# Mutating a helical minibinder against the mRNA interferase HigB

The site on HigB, an mRNA-cleaving toxin from Pseudomonadota, posed a problem of mixed chemistry. Its helices and strands presented arginines, lysines and glutamates alongside a few nonpolar side chains and a tyrosine. A binder had to cover this surface while compensating for the water it displaced from charged groups.

Target sequence: MHVITHARITEASQKWPHAQSALDGWYRIIKANDPKDFAAMKALFPAVDKVGKFYVFDIGGNKIRLIAVVMYKAKKVYIRHVLTHKEYDNENWKEG

Starting minibinder, 91 residues: MNLSKKEREERRRKDVRQFLAGADKLAKELSKTLKKTNLSEDDKEYFLGMFFEKEDKLVQKVGERSLRDLMMELTNFAEELMKEIEEKDAQ

The two are predicted to dock like this:
């Protein structure tokens, strides 16, 4: 699938240098695969959750949450937010 | 004064961060506008996708074009999308 935009991975890696390997791992797995639904996505990422329209990926254990919108027919993943666990628990990200 | 290569790279990274923060504000406004419509979920995804595709194209030009011009172009594009959304919702 195509990731929109890689700049959000790069920016997050600068904020949290220790998460860089996990973020790159997520990016490579998404690029290398074309899951067709949530079940196929969960096969790639067993800890992924779906909250409304958002996919919530657990990156680097429980340190980082990557929130995305997934368009399976277009084979695109739109990164909405990359948050700490604390920022994620505030649920402010649900507003956009 | 000429900036060092490292100083120019750091400035570009700061500009990318600022661009993405501005893009997040615009995406929030666009999402709020879409939430008020009776458009289908497919239509709402289409308009958000158009915005994120534009964001991706512009963020790659940080360092080549001024941050101000890139933000203005993204802002104008978001305003065009909001007009299209209102027109489609009125059908």
């Amino acid at each position: 699938m195509h990731v929109i935009t890689h700049a959000r991975i790069t920016e997050a890696s600068q904020k949290w240098p220790h998460a860089q390997s996990a973020l790159d791992g997520w990016y490579r797995i998404i690029k290398a695969n074309d899951p067709k639904d949530f079940a196929a996505m969960k096969a790639l990422f067993p800890a992924v959750d779906k909250v409304g329209k958002f996919y919530v990926f657990d990156i680097g254990g429980n340190k980082i949450r990557l929130i995305a919108v997934v368009m399976y027919k277009a084979k695109k993943v739109y990164i909405r937010h990359v948050l700490t666990h604390k920022e994620y628990d505030n649920e402010n990200w649900k507003e956009g | 004064m000429n900036l060092s290569k490292k100083e120019r790279e750091e400035r570009r990274r700061k500009d990318v961060r600022q661009f993405l923060a501005g893009a997040d504000k615009l995406a929030k406004e666009l999402s709020k506008t879409l939430k008020k419509t009776n458009l289908s979920e497919d239509d709402k995804e289409y308009f958000l996708g158009m915005f994120f595709e534009k964001e991706d194209k512009l963020v790659q030009k940080v360092g080549e074009r001024s941050l101000r011009d890139l933000m203005m172009e993204l802002t104008n594009f978001a305003e065009e999308l909001m007009k299209e959304i209102e027109e489609k919702d009125a059908q």

All structures and outcomes here were computed predictions, and none was tested by experiment. Each candidate was made by mutating the current lead, the best binder up to that point, and was compared with it.

## 1. R17I

R17I, in the binder's first helix, was predicted to impair binding. Arginine had rested against target E11, and isoleucine did the same. Since the contact survived, the cost may have come from removing a positive charge beside a glutamate. The starting design remained the current lead.

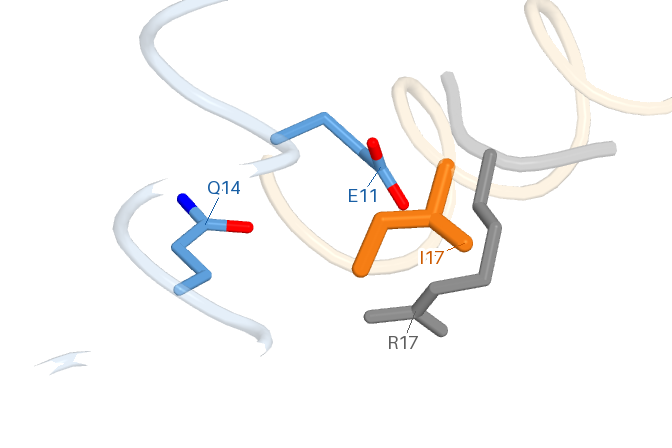
R17I near target E11 and Q14, with the old side chain gray, the new one orange and target residues blue. Here and below, any dashes link polar atoms that lie close in one sampled model; the description keeps to bonds found in a majority of the models.

## 2. R13Q and E53M

Predicted affinity fell sharply with R13Q and E53M. Binder R13 had lain against target Q14, while E53, on the second helix, had formed a salt bridge with target K76 and a hydrogen bond to Y78. Methionine could not reproduce those polar interactions, a plausible cause, but the candidate had no reliable pose and neither mutation was isolated. Both were dropped.

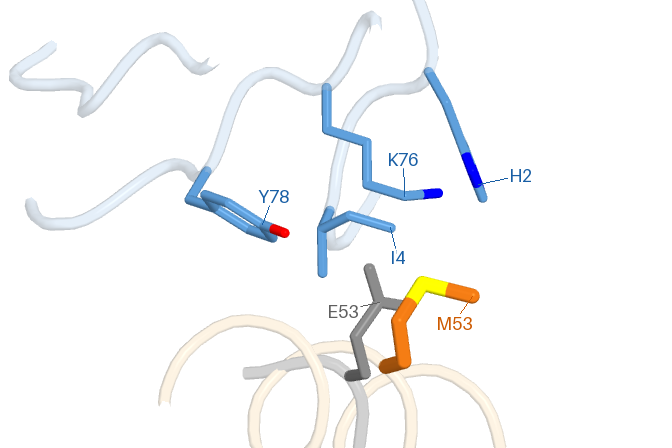
E53M with target H2, I4, K76 and Y78.

## 3. A23E and G49I

A23E with G49I was computed to be highly unfavorable and was discarded. Binder A23 had only grazed target R8, as G49 had grazed target M71 and Y78. Larger side chains may have crowded these close approaches, although the resulting complex was too uncertain to confirm it.

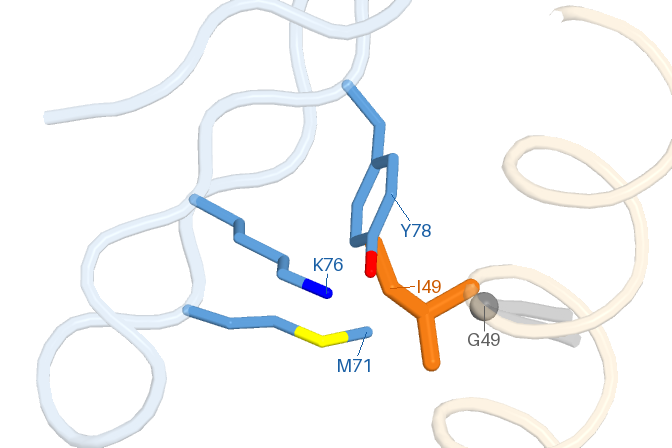
G49I laid onto the earlier design's pose, with target M71, K76 and Y78.

## 4. R13K and D15N

Together, R13K and D15N were predicted to improve binding, and this candidate became the current lead. On the first helix, lysine lay against target Q14 just as arginine had, and position 15 had no lasting contact with HigB before or after. The contacts did not explain the gain or show which mutation supplied it.

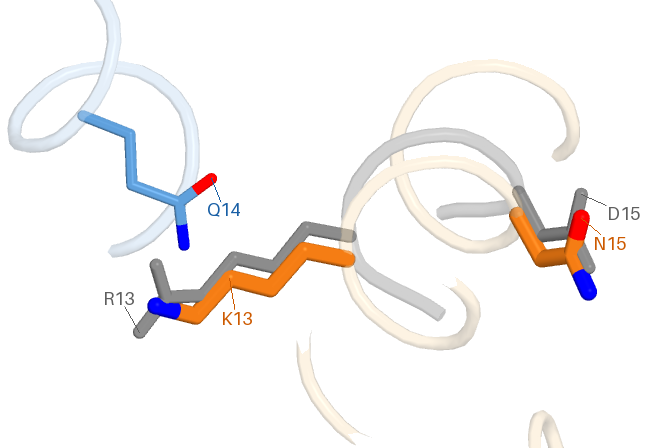
R13K and D15N with target Q14.

## 5. L20I

L20I left predicted affinity essentially unchanged and was not kept. Leucine had reached from the first helix to target A7, R8 and E11, whereas isoleucine met only R8. Elsewhere, binder E45 gained salt bridges to target K53 and R80, which may have offset the lost packing.

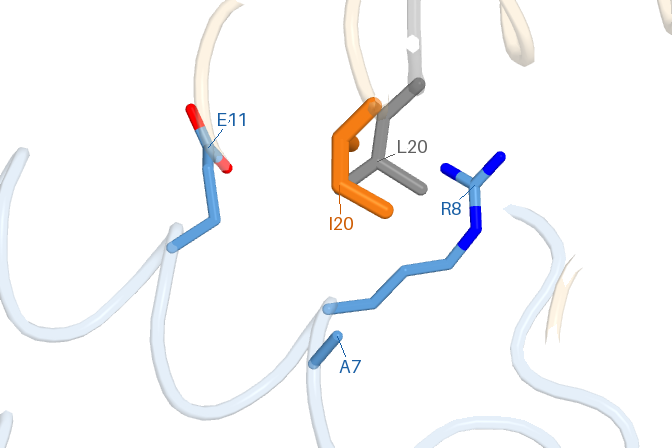
L20I beside target A7, R8 and E11.

## 6. L20Y and E45R

The candidate carrying L20Y and E45R was predicted to diminish binding greatly, and it could not be placed reliably on HigB. Tyrosine may have been too bulky for leucine's place against target A7, R8 and E11. Alternatively, reversing the charge of binder E45, which had touched target M71, may have repelled nearby basic residues. The current lead stood.

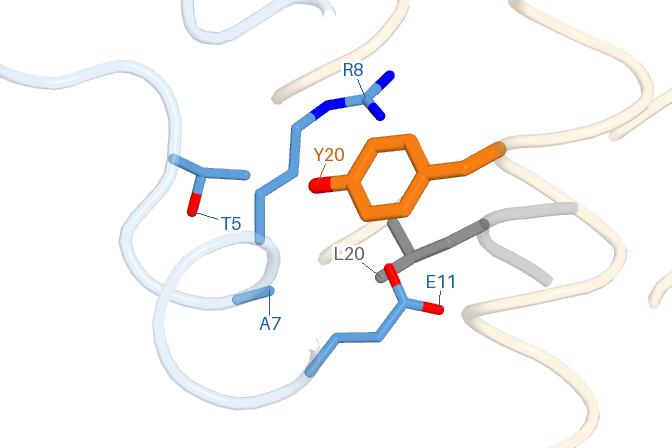
L20Y among target T5, A7, R8 and E11.

## 7. E55V

E55V, on the second helix, caused a large fall in predicted affinity and was rejected. Glutamate had formed a salt bridge with target R8; valine merely brushed target I4 and Y78 in a shifted pose. Binder D24 now reached target Y78 and R80, and binder F52 met target M71, but binder K13 left target Q14 and binder L20 left target A7 and E11. The salt bridge therefore appeared to help hold the binder in register.

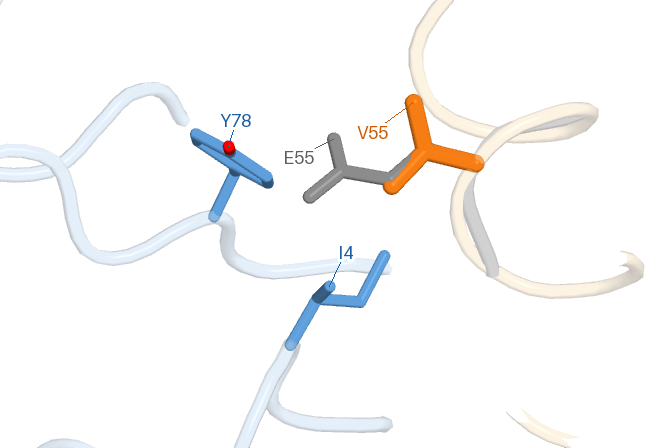
E55V with target I4 and Y78, the old binder laid onto the new pose.

## 8. L20Q and D24N

Combining L20Q with D24N was computed to be strongly unfavorable, so the pair was set aside. One mutation put a polar amide where leucine had packed against the target helix, and the other removed the charge from a salt bridge to target R8. No dependable pose emerged, and this candidate alone could not separate their effects.

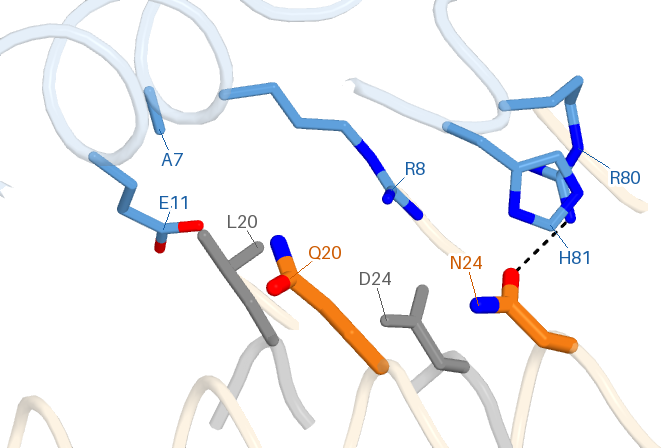
L20Q and D24N with target A7, R8, E11, R80 and H81.

## 9. A23V and E55D

A23V and E55D were predicted to impair binding severely, leaving the pose unresolved and the current lead in place. Aspartate kept the charge of binder E55 but was one methylene shorter, perhaps too short to reach target R8. Valine also added bulk where binder A23 had skimmed that same arginine, so either could have been responsible.

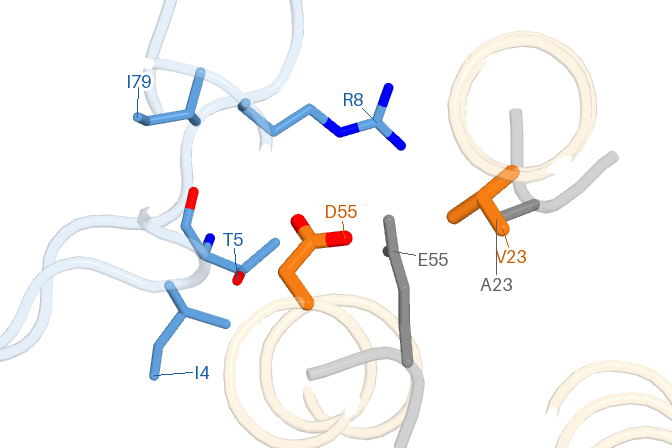
E55D and A23V laid onto the earlier design's pose, with target I4, T5, R8 and I79.

## 10. E45D

E45D was computed to be about neutral and was not adopted. The shorter acid, on the second helix, still touched target M71 and added a salt bridge to target K53. Such pairs often repay little more than the cost of shedding water, which may explain why no benefit followed.

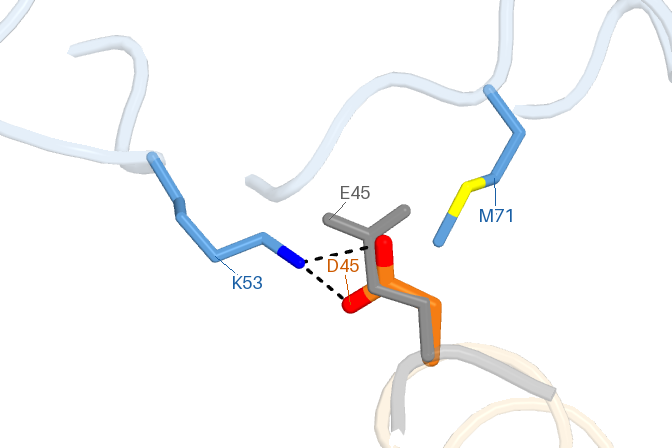
E45D with target K53 and M71.

## 11. E45G and V59L

With E45G and V59L, predicted affinity fell steeply, and neither was retained. Glycine removed the side chain that had met target M71 and may have loosened the second helix. Leucine may have overfilled the space where valine had touched target A7. Without a trustworthy pose, both explanations stayed open.

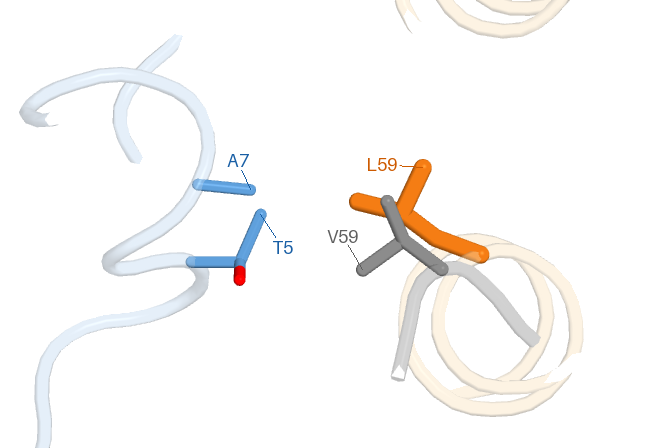
V59L near target T5 and A7.

## 12. K13R and A27E

K13R with A27E was predicted to diminish binding. The restored arginine still lay against target Q14. On the same helix, A27 had scarcely reached target R80, whereas glutamate formed salt bridges with target K53 and R80. Binder D24 and E55 also paired with R80, but binder L20 lost target A7 and E11. The added ion pairs may not have repaid that packing, or the reversion may have been costly. The current lead was kept.

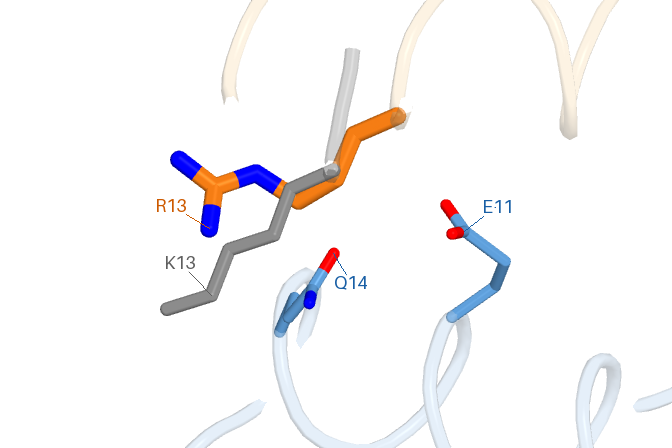
K13R beside target E11 and Q14.

## 13. E45N and E53R

The pair E45N and E53R was computed to be unfavorable and went no further. Asparagine preserved the contact with target M71. Arginine kept a hydrogen bond to target Y78 but lost glutamate's packing and salt bridge with target K76. Placing a positive charge by that lysine was a likely cost, though E45N could have contributed.

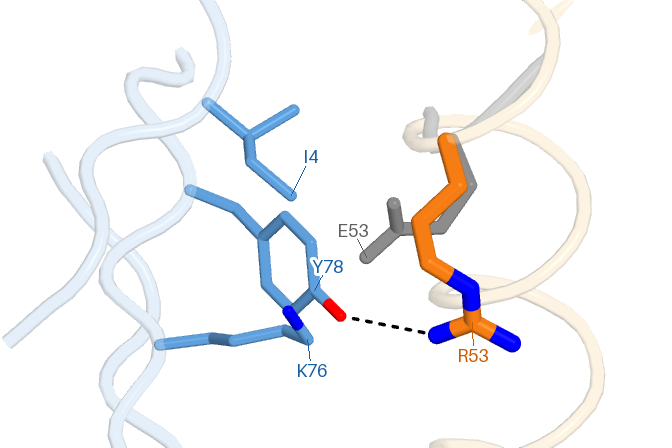
E53R with target I4, K76 and Y78.

## 14. D24N

Predicted affinity rose with D24N alone, which joined the current lead. A hydrogen bond replaced the salt bridge to target R8. Binder D42 gained a salt bridge to target K73 and binder E55 gained one to target R80, while binder L20 lost target A7. A neutral amide apparently sufficed beside R8, and the gain may have come from the rearranged ion pairs. The result also implicated L20Q, alone or in combination, in the decline of candidate 8.

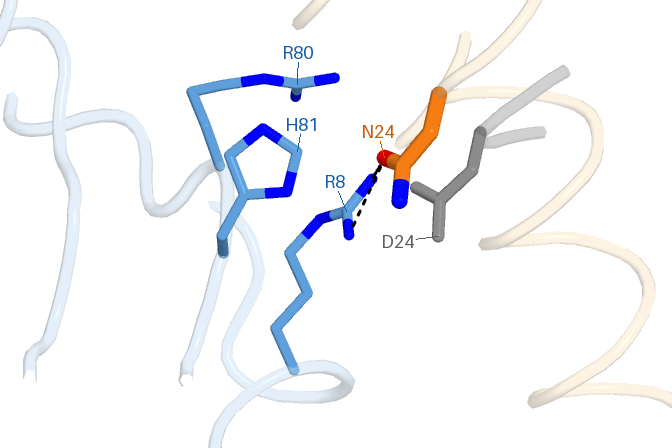
D24N with target R8, R80 and H81.

## 15. K32R and T37S

K32R in the first helix and T37S in the following loop were predicted to boost binding, and both were carried forward. Neither position made persistent contact with HigB in either version, so the contacts offered no explanation. An indirect effect on the binder's own conformation was possible.

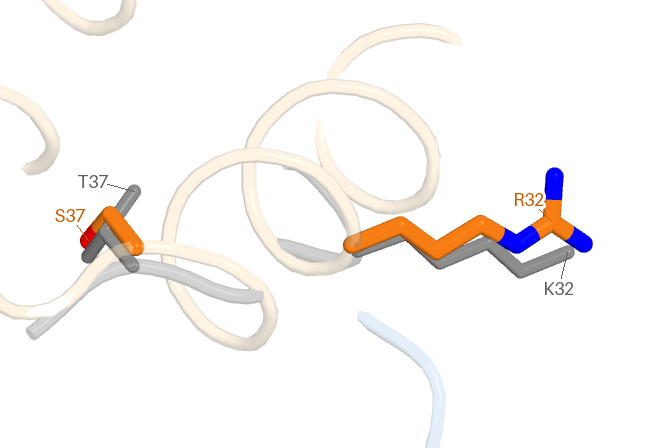
K32R and T37S, with no target residue close enough to be drawn.

## 16. R12Y and E55D

R12Y with E55D was predicted to impair binding heavily and was abandoned; no credible pose was found. Binder R12 had made no stable contact with HigB, whereas E55 had bridged target R8 and R80. As in candidate 9, the shorter acid may have lacked the necessary reach, though again it was not tested alone.

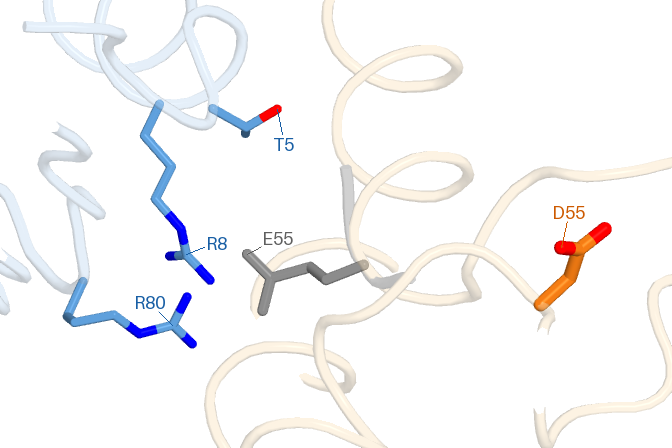
E55D laid onto the earlier design's pose, with target T5, R8 and R80.

## 17. F52S

Predicted affinity fell a long way with F52S. From the second helix, phenylalanine had covered V69, Y78 and R80 on the target's strands, while serine reached only Y78. Binder L20 regained target E11, but this seemed a poor exchange for a broad aromatic contact. The current lead kept F52.

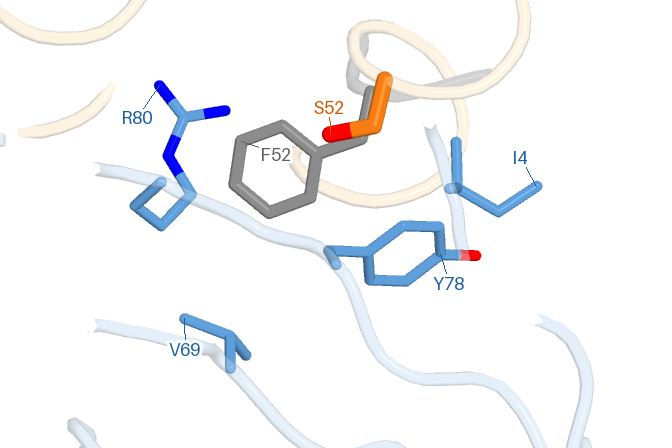
F52S with target I4, V69, Y78 and R80.

## 18. F51D and F52Y

F51D and F52Y were computed to be very unfavorable together, gave no well-defined complex and were dropped. Binder F51 had only lightly touched target R80, so aspartate may instead have disturbed the binder's own packing. Tyrosine kept the ring at position 52 but added a hydroxyl that might have fitted poorly against target V69, Y78 and R80.

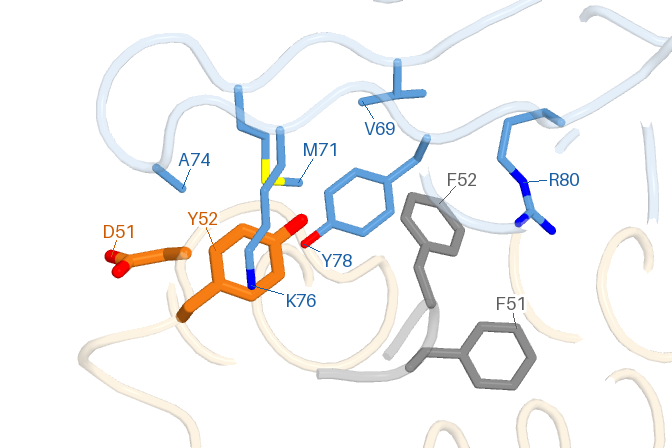
F52Y and F51D laid onto the earlier design's pose, with target V69, M71, A74, K76, Y78 and R80.

## 19. G49S

G49S made no appreciable difference to predicted binding and was not taken up. Serine settled against target M71 and Y78, which glycine had hardly reached. There seemed to be room for a small side chain here, but filling it brought no computed advantage.

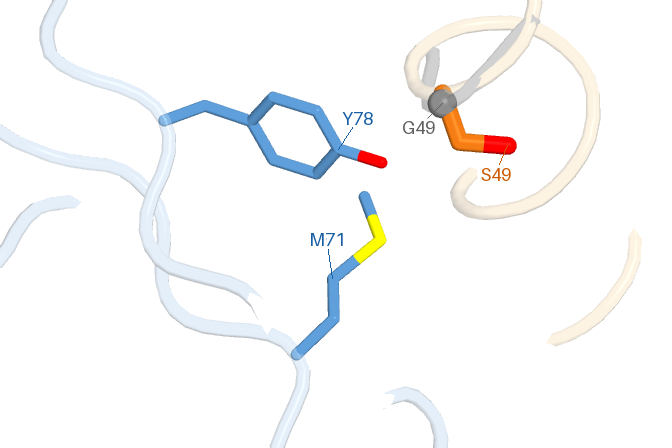
G49S beside target M71 and Y78.

## The final design

The best design was candidate 15, carrying R13K, D15N, D24N, K32R and T37S. It was predicted to bind far better than the starting design, and its interface was modelled with confidence.

Final sequence: MNLSKKEREERRKKNVRQFLAGANKLAKELSRTLKKSNLSEDDKEYFLGMFFEKEDKLVQKVGERSLRDLMMELTNFAEELMKEIEEKDAQ

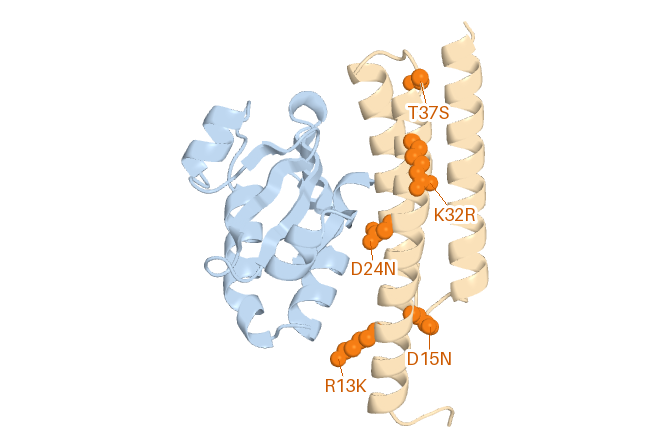
The whole final complex, with the target pale blue, the binder pale orange and side chains that differ from the start as orange spheres.

## What HigB wanted from a binder

The predictions favored an aromatic contact flanked by acids on the binder's second helix. Single mutations gave the clearest support to F52, against target V69, Y78 and R80, and to E55, paired with target R8 and R80. Paired mutations suggested that position 55 needed glutamate's full length and that E53 suited target K76 and Y78. Binder D56 hydrogen-bonded to target T5 and binder D42 paired with target K73, but neither was varied.

On the first helix, the predictions favored arginine over isoleucine at position 17, near target E11, and asparagine over aspartate at 24, near target R8. Position 20 accepted leucine or isoleucine. K13 with N15, and R32 with S37, were favored as pairs for reasons the contacts did not reveal.

The predictions argued against shrinking F52 to serine or replacing E55 with valine. With less certainty, because the mutations came in pairs, they disfavored glutamine or tyrosine at binder position 20, losing the acids at 45 or 53, a charge at 51, and bulkier residues at 23, 49 or 59, although serine was tolerated at 49. Extra salt bridges did not reliably raise predicted affinity, even on this highly charged surface.